# Substitutions in a minibinder against FliS

The target was the flagellar export chaperone FliS from Limnobacter.

Target sequence: MNAFDVNVDIARMYGAKAYKSVDLNTAVISATPHGLITMLMDEAIKRMRLAVIHMEERRYAEKGTCIGKAIQIIQDGLMAALNMEEGGEIALRLKGLYEYTTQQLVLSSARNDPALLQVCIDIMGEIRAGWVEIAHVADSAAKSASAGV

Starting binder sequence: EEEEEEEEFREIVREFLRESEEYSEEREDEDDEDEEDERELFLELIRFFARKIRNRSFEDAKNLVNLFMEFVFGSKEELKEAVLRLIGDDDDDD

Predicted structure:
């Protein structure tokens, strides 16, 4: 491994955006709706976890950017995608959880309160675990068929 | 035909959503207090759906999950666009 500084510069100027865009496009093309939701949730959680670190290190500008991005993902990605006409109680409950989470994210940022931010991380993590549980039911059926043979 | 089979799966998801409404209303009357109760209700509804698909073949379970997600989140194309915009643009190398 060799052109370390050159690789970093190429990745920043050209490769990071192009690489991420190509890699993400490939994942998105083949993704199930579950996979797409999980990608959005994982990015929001990642941003919230980074914001905790930034709060602890008193990097308040970086914290604000991370929280702002998490709110954007929740509002413009997850909540905006909800089908309130056909999604029934599931969509209604998710909307309420997303609204509560974004409200708590704003409050956490205003107060620099990492405990509130952790509550938001926990909420999103629990919702994600629900989607993972559903996906695992299908995978468990496949594993049982294979293993039982 | 494929359209008839897909409509059968869609009807299964609609029936589940109707059943989940009844479950939620009964529970909501007892625990209408805070967001922790909402988190538990959501997870209970998800597990209720998981029980409905647990005895199905792998392909049927996968199709039902995909349809369930489409009922809850609607347009897969909007989700794709959201992922690309919100995650792809978040690299502030620009």
């Amino acid at each position: 491994m060799n052109a370390f500084d050159v690789n970093v510069d190429i990745a920043r100027m050209y490769g990071a955006k192009a690489y991420k865009s190509v890699d993400l496009n490939t994942a998105v093309i083949s993704a199930t709706p579950h996979g797409l939701i999980t990608m959005l949730m994982d990015e929001a959680i990642k941003r919230m976890r980074l914001a905790v670190i930034h709060m602890e290190e008193r990097r308040y500008a970086e914290k604000g950017t991370c929280i702002g991005k998490a709110i954007q993902i929740i509002q413009d990605g997850l909540m905006a995608a909800l089908n309130m006409e056909e999604g029934g109680e599931i969509a209604l409950r998710l909307k309420g959880l997303y609204e509560y989470t974004t409200q708590q994210l704003v409050l956490s940022s205003a107060r620099n309160d990492p405990a509130l931010l952790q509550v938001c991380i926990d909420i999103m993590g629990e919702i994600r675990a629900g989607w993972v549980e559903i996906a695992h039911v299908a995978d468990s059926a496949a594993k049982s068929a294979s293993a039982g043979v | 035909e494929e359209e008839e089979e897909e409509e059968e799966f869609r009807e299964i998801v609609r029936e589940f959503l109707r059943e989940s409404e009844e479950y939620s209303e009964e529970r909501e009357d007892e625990d209408d207090e805070d967001e922790e109760d909402e988190r538990e209700l959501f997870l209970e509804l998800i597990r209720f759906f998981a029980r409905k698909i647990r005895n199905r073949s792998f392909e049927d379970a996968k199709n039902l999950v995909n349809l369930f997600m489409e009922f809850v989140f609607g347009s897969k194309e909007e989700l794709k666009e959201a992922v690309l915009r919100l995650i792809g643009d978040d690299d502030d190398d620009d």

All structures and outcomes described here were predicted computationally, and none was measured.

## Contacts around target Pro33 and Ile90

Step 1 combined Ser20Trp, Asn66Leu and Lys76Arg in the starting binder, the first parent. Ser20 had grazed target Glu89, and Asn66 target Thr32 and Pro33. Lys76 had hydrogen-bonded to the backbone of target Ala31 and rested against Thr32, Pro33 and Leu36. Carrying these substitutions, the design was predicted to bind far more weakly than the parent. It could not be placed reliably on the target, so the cause remained unresolved.

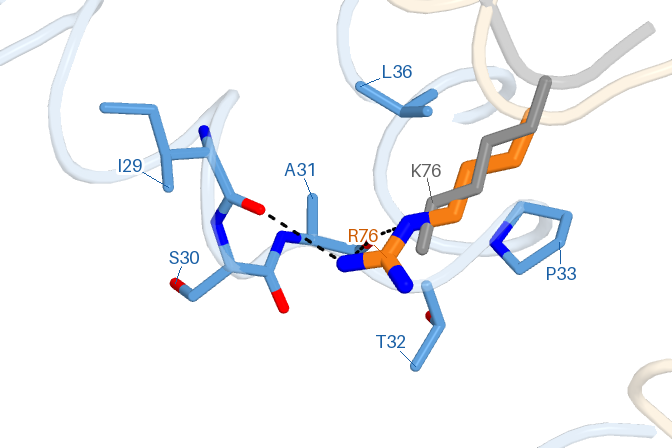
Lys76Arg near target Ala31, Thr32 and Pro33, with the old side chain gray, the new one orange and target residues blue. These views use one predicted model apiece and draw its polar contacts as dashes; a bond that most other predictions lack is treated as absent in the text.

Step 2 made Leu17Lys in binder helix 1, where leucine had lightly touched target Glu86, Gly87 and Ile90. The substitution seemed to hurt predicted binding and was dropped. Lysine found no steady partner, suggesting that a nonpolar side chain suited this edge better.

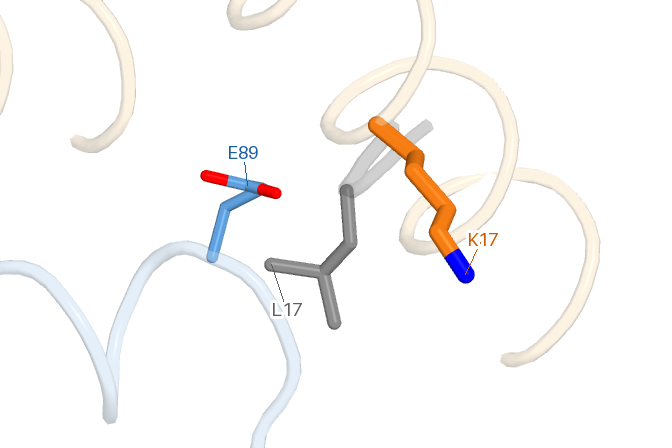
Leu17Lys near target Glu89, with the old binder laid onto the new pose.

Step 3 combined Glu38Met, Val72Ile and Ala82Leu. Glu38 had lain against target Leu97 and formed a salt bridge with Arg93. Val72 had touched target Ile90 and shared a backbone hydrogen bond with Asn83, while Ala82 had grazed target Leu40 and Gly77. The set made predicted binding stronger, and this design became the parent. Met38 contacted target Gly96 and Leu97, Ile72 added target Trp131, and Leu82 met target Gly77 and Ala81. Binder Asp32 took up a salt bridge with target Arg93. Fuller hydrophobic packing probably helped, although no substitution was tested alone.

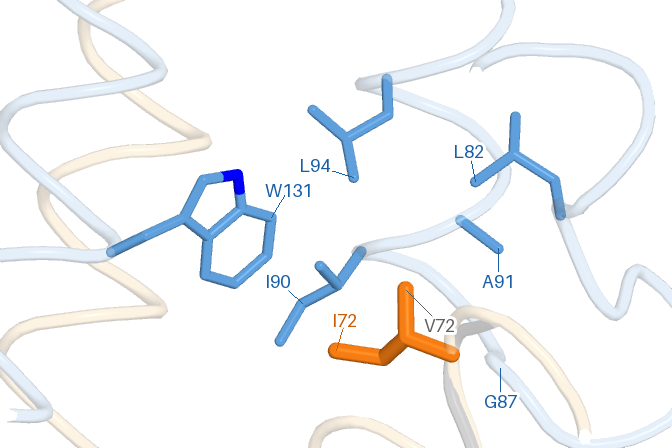
Val72Ile near target Ile90, Ala91, Leu94 and Trp131.

Step 4 combined Ser20Asn, Ser24Tyr and Leu84Arg. Both serines had bordered target Glu89, Ser24 more closely, and Leu84 had covered target Leu24 and Val28. With these substitutions, the design was expected to be a much weaker binder than the parent. Asn20 made no steady contact, Tyr24 lay against target Arg93, and Arg84 exchanged target Leu24 for a hydrogen bond to Asn25. Either the bulk at position 24 or the charge beside a nonpolar patch may have been costly.

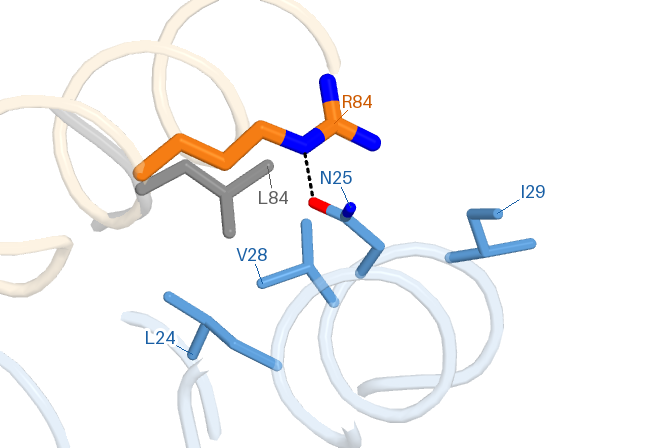
Leu84Arg near target Leu24, Asn25 and Val28.

Step 5 combined Glu70Met, Ile72Gln and Arg85Ile. Glu70 had skimmed target Pro33 and Asn83, and Arg85 target Asp76, whereas Ile72 had packed against target Ile90 and Trp131. The combination appeared to hurt predicted binding severely and was discarded. No dependable binding arrangement emerged. A polar glutamine at a hydrophobic contact was a plausible but unproven cause.

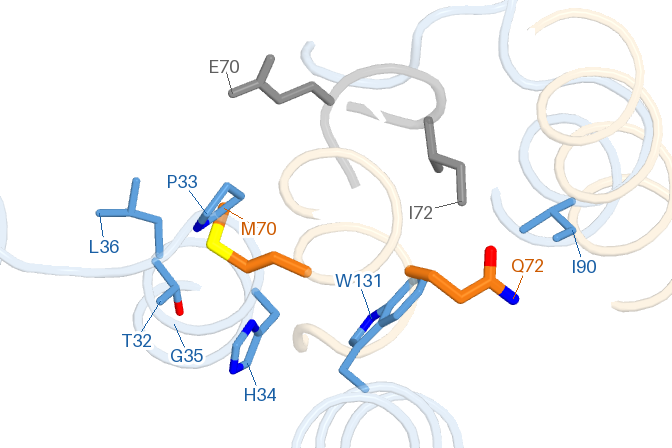
Ile72Gln and Glu70Met near target Pro33, Ile90 and Trp131, with the variant laid onto the parent's pose.

## The target surfaces around Leu40 and Trp131

Step 6 made Val83Tyr in binder helix 4, where valine had sat among target Val28, Leu36, Met39 and Leu40. This made modelled binding weaker, and the parent stayed. Tyrosine lost target Leu36, and nearby binder Leu84 and Leu86 also gave up contacts. The large ring probably disturbed the seating of the helix.

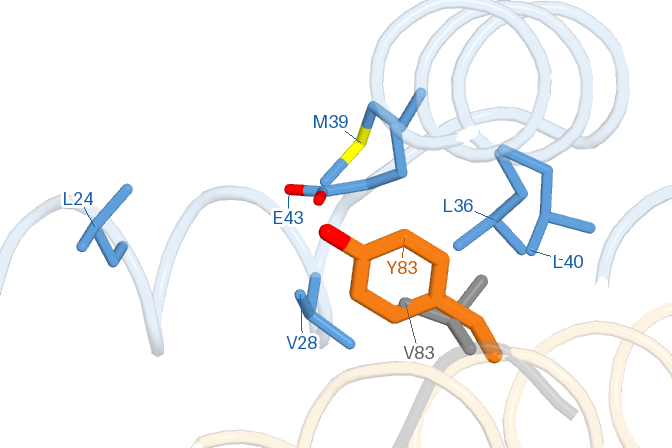
Val83Tyr near target Val28, Leu36, Met39 and Leu40.

Step 7 made Arg47Lys in binder helix 2, where arginine had formed a salt bridge with target Glu133. Carrying lysine, the design was predicted to bind far more weakly than the parent. Lys47 held no steady contact, and several contacts elsewhere disappeared. Although the charge was unchanged, lysine may have lacked the reach and hydrogen-bonding geometry of arginine.

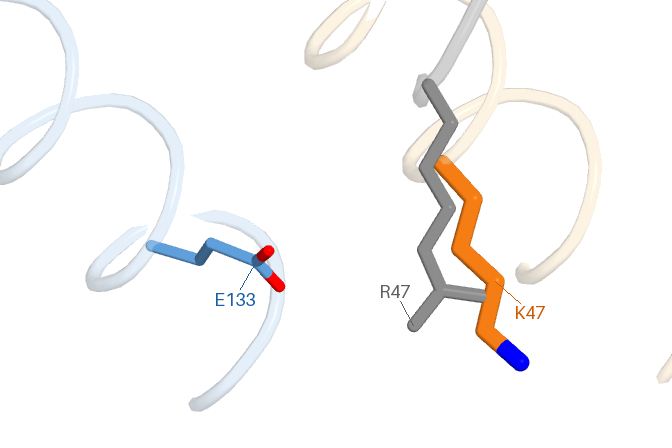
Arg47Lys near target Glu133.

Step 8 made Phe73Ile in binder helix 3, where the ring had occupied a pocket of target Ile37, Ala81, Leu82, Leu94 and Trp131. The substitution seemed to damage predicted binding greatly and was dropped. Of those partners, isoleucine kept only Ile37, and was probably too short to fill the pocket.

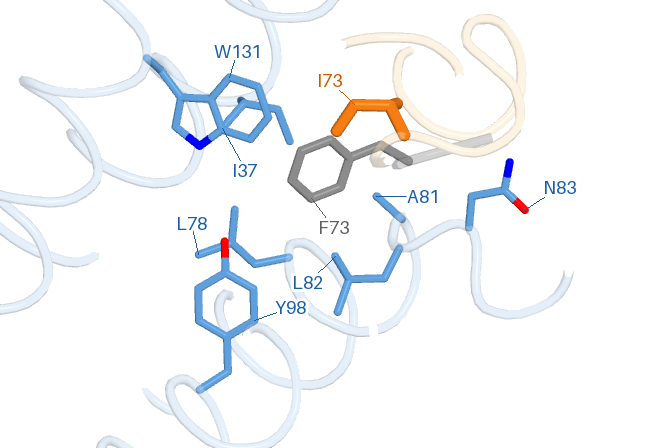
Phe73Ile near target Ile37, Ala81, Leu82 and Trp131.

Step 9 made Met69Ala one turn earlier, where methionine had contacted target Pro33, His34, Ile37 and Trp131. This made predicted binding far stronger, and the design became the parent. Alanine kept all those partners except Ile37. Binder Val65 gained target His34 and binder Asn66 gained target Thr32, although binder Phe42 and Ile46 lost target Trp131. The smaller side chain may have relieved crowding and let helix 3 settle more closely.

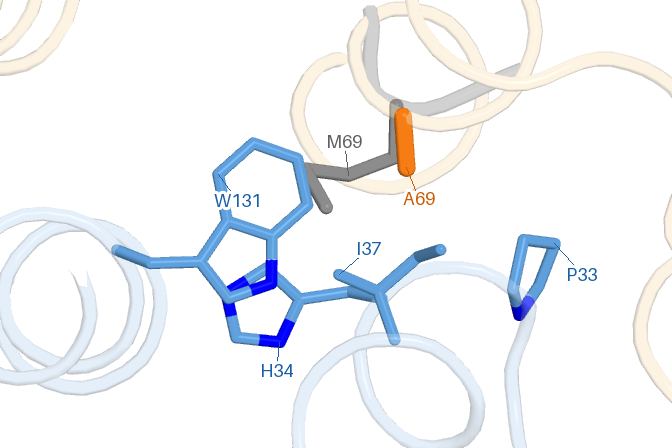
Met69Ala near target Pro33, His34, Ile37 and Trp131.

## The interface rim and the pocket beside target Tyr98

Step 10 made Arg56Leu in a binder loop that had only brushed target Ala141. With leucine, the design was expected to bind about as well as the parent, which was retained. Leu56 scarcely reached target Ala141 and Ala142, so the position was probably too peripheral to matter.

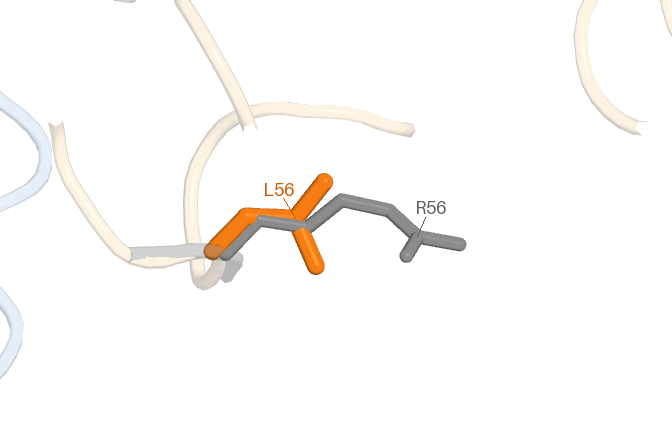
Arg56Leu, with no target residue close enough to be drawn.

Step 11 combined Leu17Lys, Phe73Tyr and Leu86His. Leu17 had rested on target Gly87, Phe73 had filled its pocket, which now included target Leu78, and Leu86 had contacted target Leu40, Gln72, Ile73 and Asp76. The set appeared to hurt predicted binding badly and was discarded. Lys17 only grazed target Glu86, Tyr73 added a hydrogen bond to target Tyr98, and His86 lost target Leu40 while keeping a backbone hydrogen bond to Lys69. Reduced nonpolar packing at positions 17 and 86 was a likely cause, consistent with step 2.

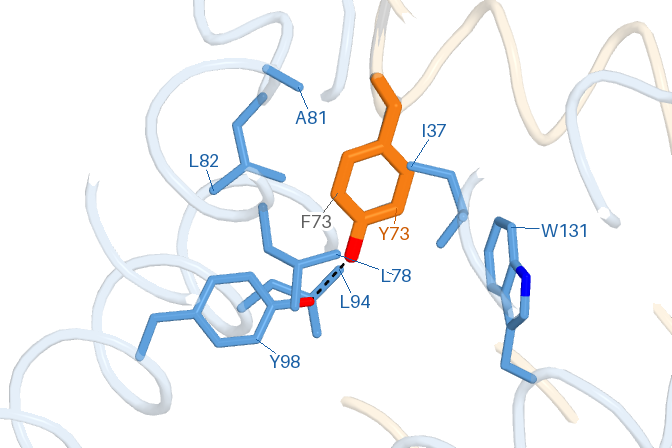
Phe73Tyr near target Ile37, Tyr98 and Trp131.

Step 12 made Ser24Pro in binder helix 1, where serine had hydrogen-bonded to target Glu89. This made computed binding far weaker, and the parent stayed. Proline had no steady target contact, and binder Leu45 also lost target Glu89. Proline lacks both a hydroxyl and a backbone amide hydrogen, so it may have distorted the helix as well as removing the bond.

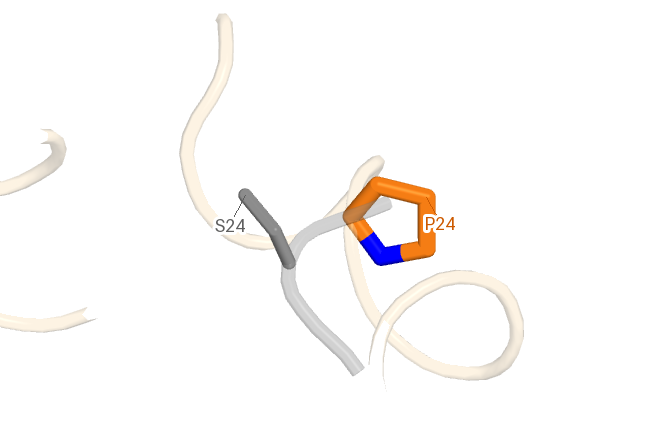
Ser24Pro, with the old binder laid onto the new pose and no target residue near enough to be drawn.

Step 13 tested Phe73Tyr alone, in the pocket lined by target Ile37, Leu78, Ala81, Leu82, Leu94 and Trp131. Carrying tyrosine, the design was predicted to bind much like the parent and was not adopted. The ring kept every partner and again bonded to target Tyr98, a gain perhaps offset by the cost of burying a hydroxyl. This pointed to the other substitutions as the problem in step 11.

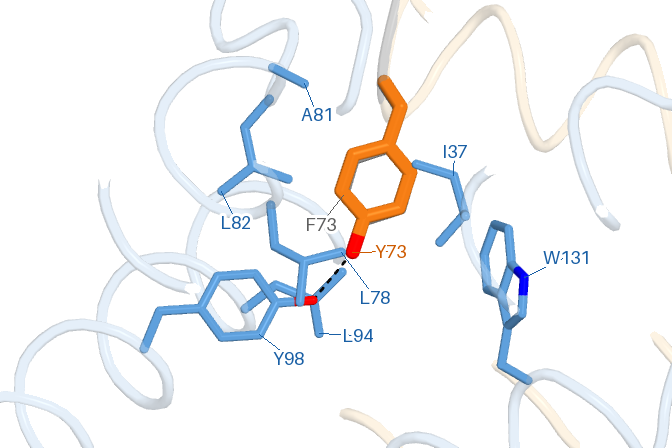
Phe73Tyr near target Leu78, Leu94 and Tyr98.

Step 14 combined Arg56Leu, Phe73Tyr and Ile87Val. Arg56 and Phe73 had sat as before, and Ile87 had contacted target Leu24, Met39, Leu40 and Glu43. The set seemed not to matter for predicted binding, and the parent stayed. Leu56 remained marginal, Tyr73 bonded to target Tyr98, and Val87 lost target Met39 and Leu40. A shorter branched side chain was apparently tolerated, at least in this combination.

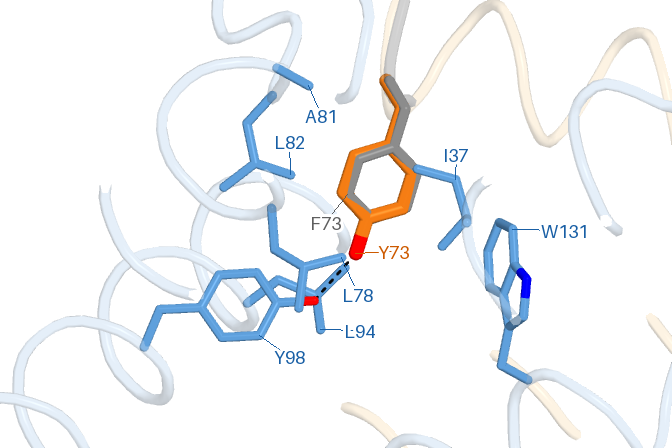
Phe73Tyr near target Ala81, Leu82 and Tyr98.

## Binder helix 4 along target Leu24 to Ile37

Step 15 combined Leu17Lys, Lys62Gln and Leu79Ile. Leu17 had touched target Gly87, Lys62 had grazed target Ala138, and Leu79 had covered target Pro33, Leu36 and Ile37. Together they made predicted binding far weaker and were dropped. Lys17 scarcely reached target Glu86, Gln62 hydrogen-bonded to target Asp139, and Ile79 lost target Pro33. Leu17Lys probably contributed, as in step 2, but the individual effects could not be separated.

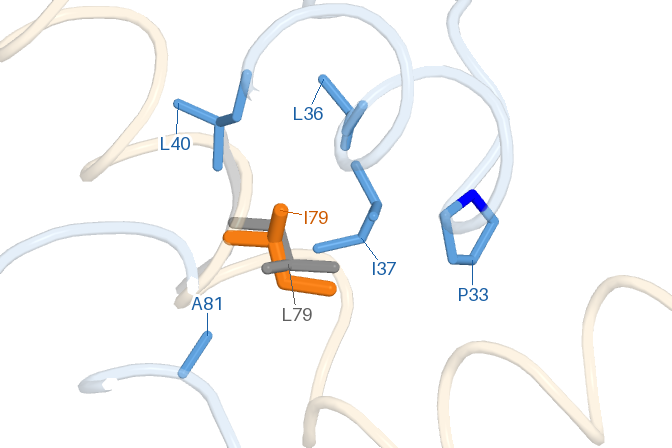
Leu79Ile near target Pro33, Leu36 and Ile37.

Step 16 made Gly88Tyr, where glycine had made faint contact with target Leu24. With tyrosine, the design was expected to bind about as well as the parent, which was retained. Tyr88 lay against target Leu24 and Val28 and hydrogen-bonded to the Leu24 backbone. Binder Leu84 lost target Leu24, so one contact may simply have replaced another.

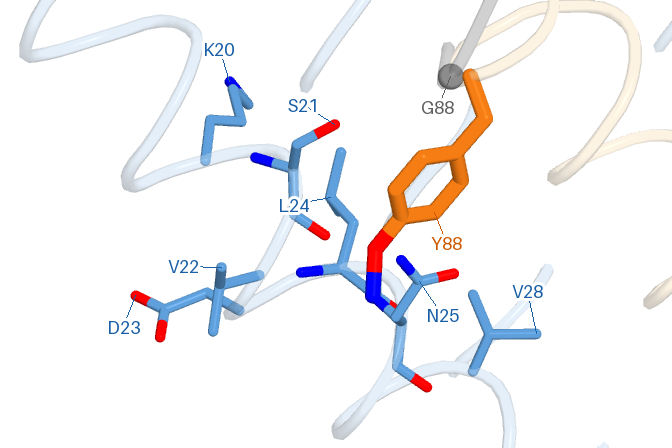
Gly88Tyr near target Leu24, Asn25 and Val28.

## The interface as a whole

The best design came from step 9 and carried Glu38Met, Met69Ala, Val72Ile and Ala82Leu. It was predicted to bind far better than the starting binder, with a confidently modelled interface.

Final binder sequence: EEEEEEEEFREIVREFLRESEEYSEEREDEDDEDEEDMRELFLELIRFFARKIRNRSFEDAKNLVNLFAEFIFGSKEELKELVLRLIGDDDDDD

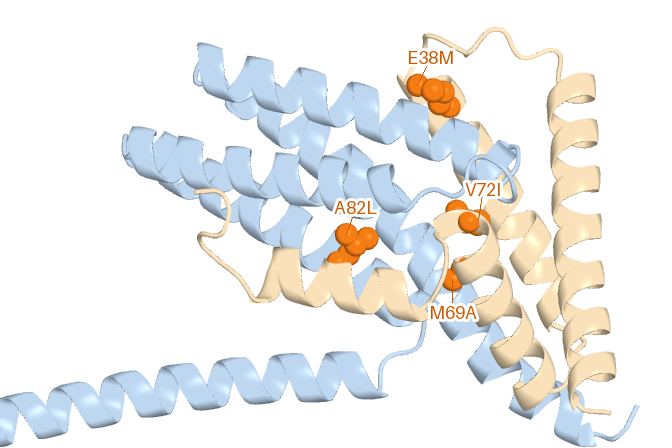
The final complex, with the target pale blue, the binder pale orange and side chains that differ from the start as orange spheres.

The predictions favored a closely fitted hydrophobic face. On binder helix 3, this meant an aromatic ring, Phe or Tyr, at position 73 for the pocket beside target Trp131, and a small alanine at 69. Nonpolar Met38, Ile72 and Leu82 were favored as a group. On helix 4, the best design kept a compact Val83 among Leu79, Leu84, Leu86 and Ile87, facing the target surface that includes Leu24, Leu36 and Leu40. At the rim, the predictions preferred binder Leu17, Ser24 beside target Glu89, and arginine over lysine at 47, although Arg47 held no steady target contact in the final complex.

The substitutions tried at binder positions 56 and 88 offered no predicted gain, nor did an extra hydrogen bond from 73. The predictions argued against lysine at 17, proline at 24, a bulky ring at 83 and loss of the ring at 73.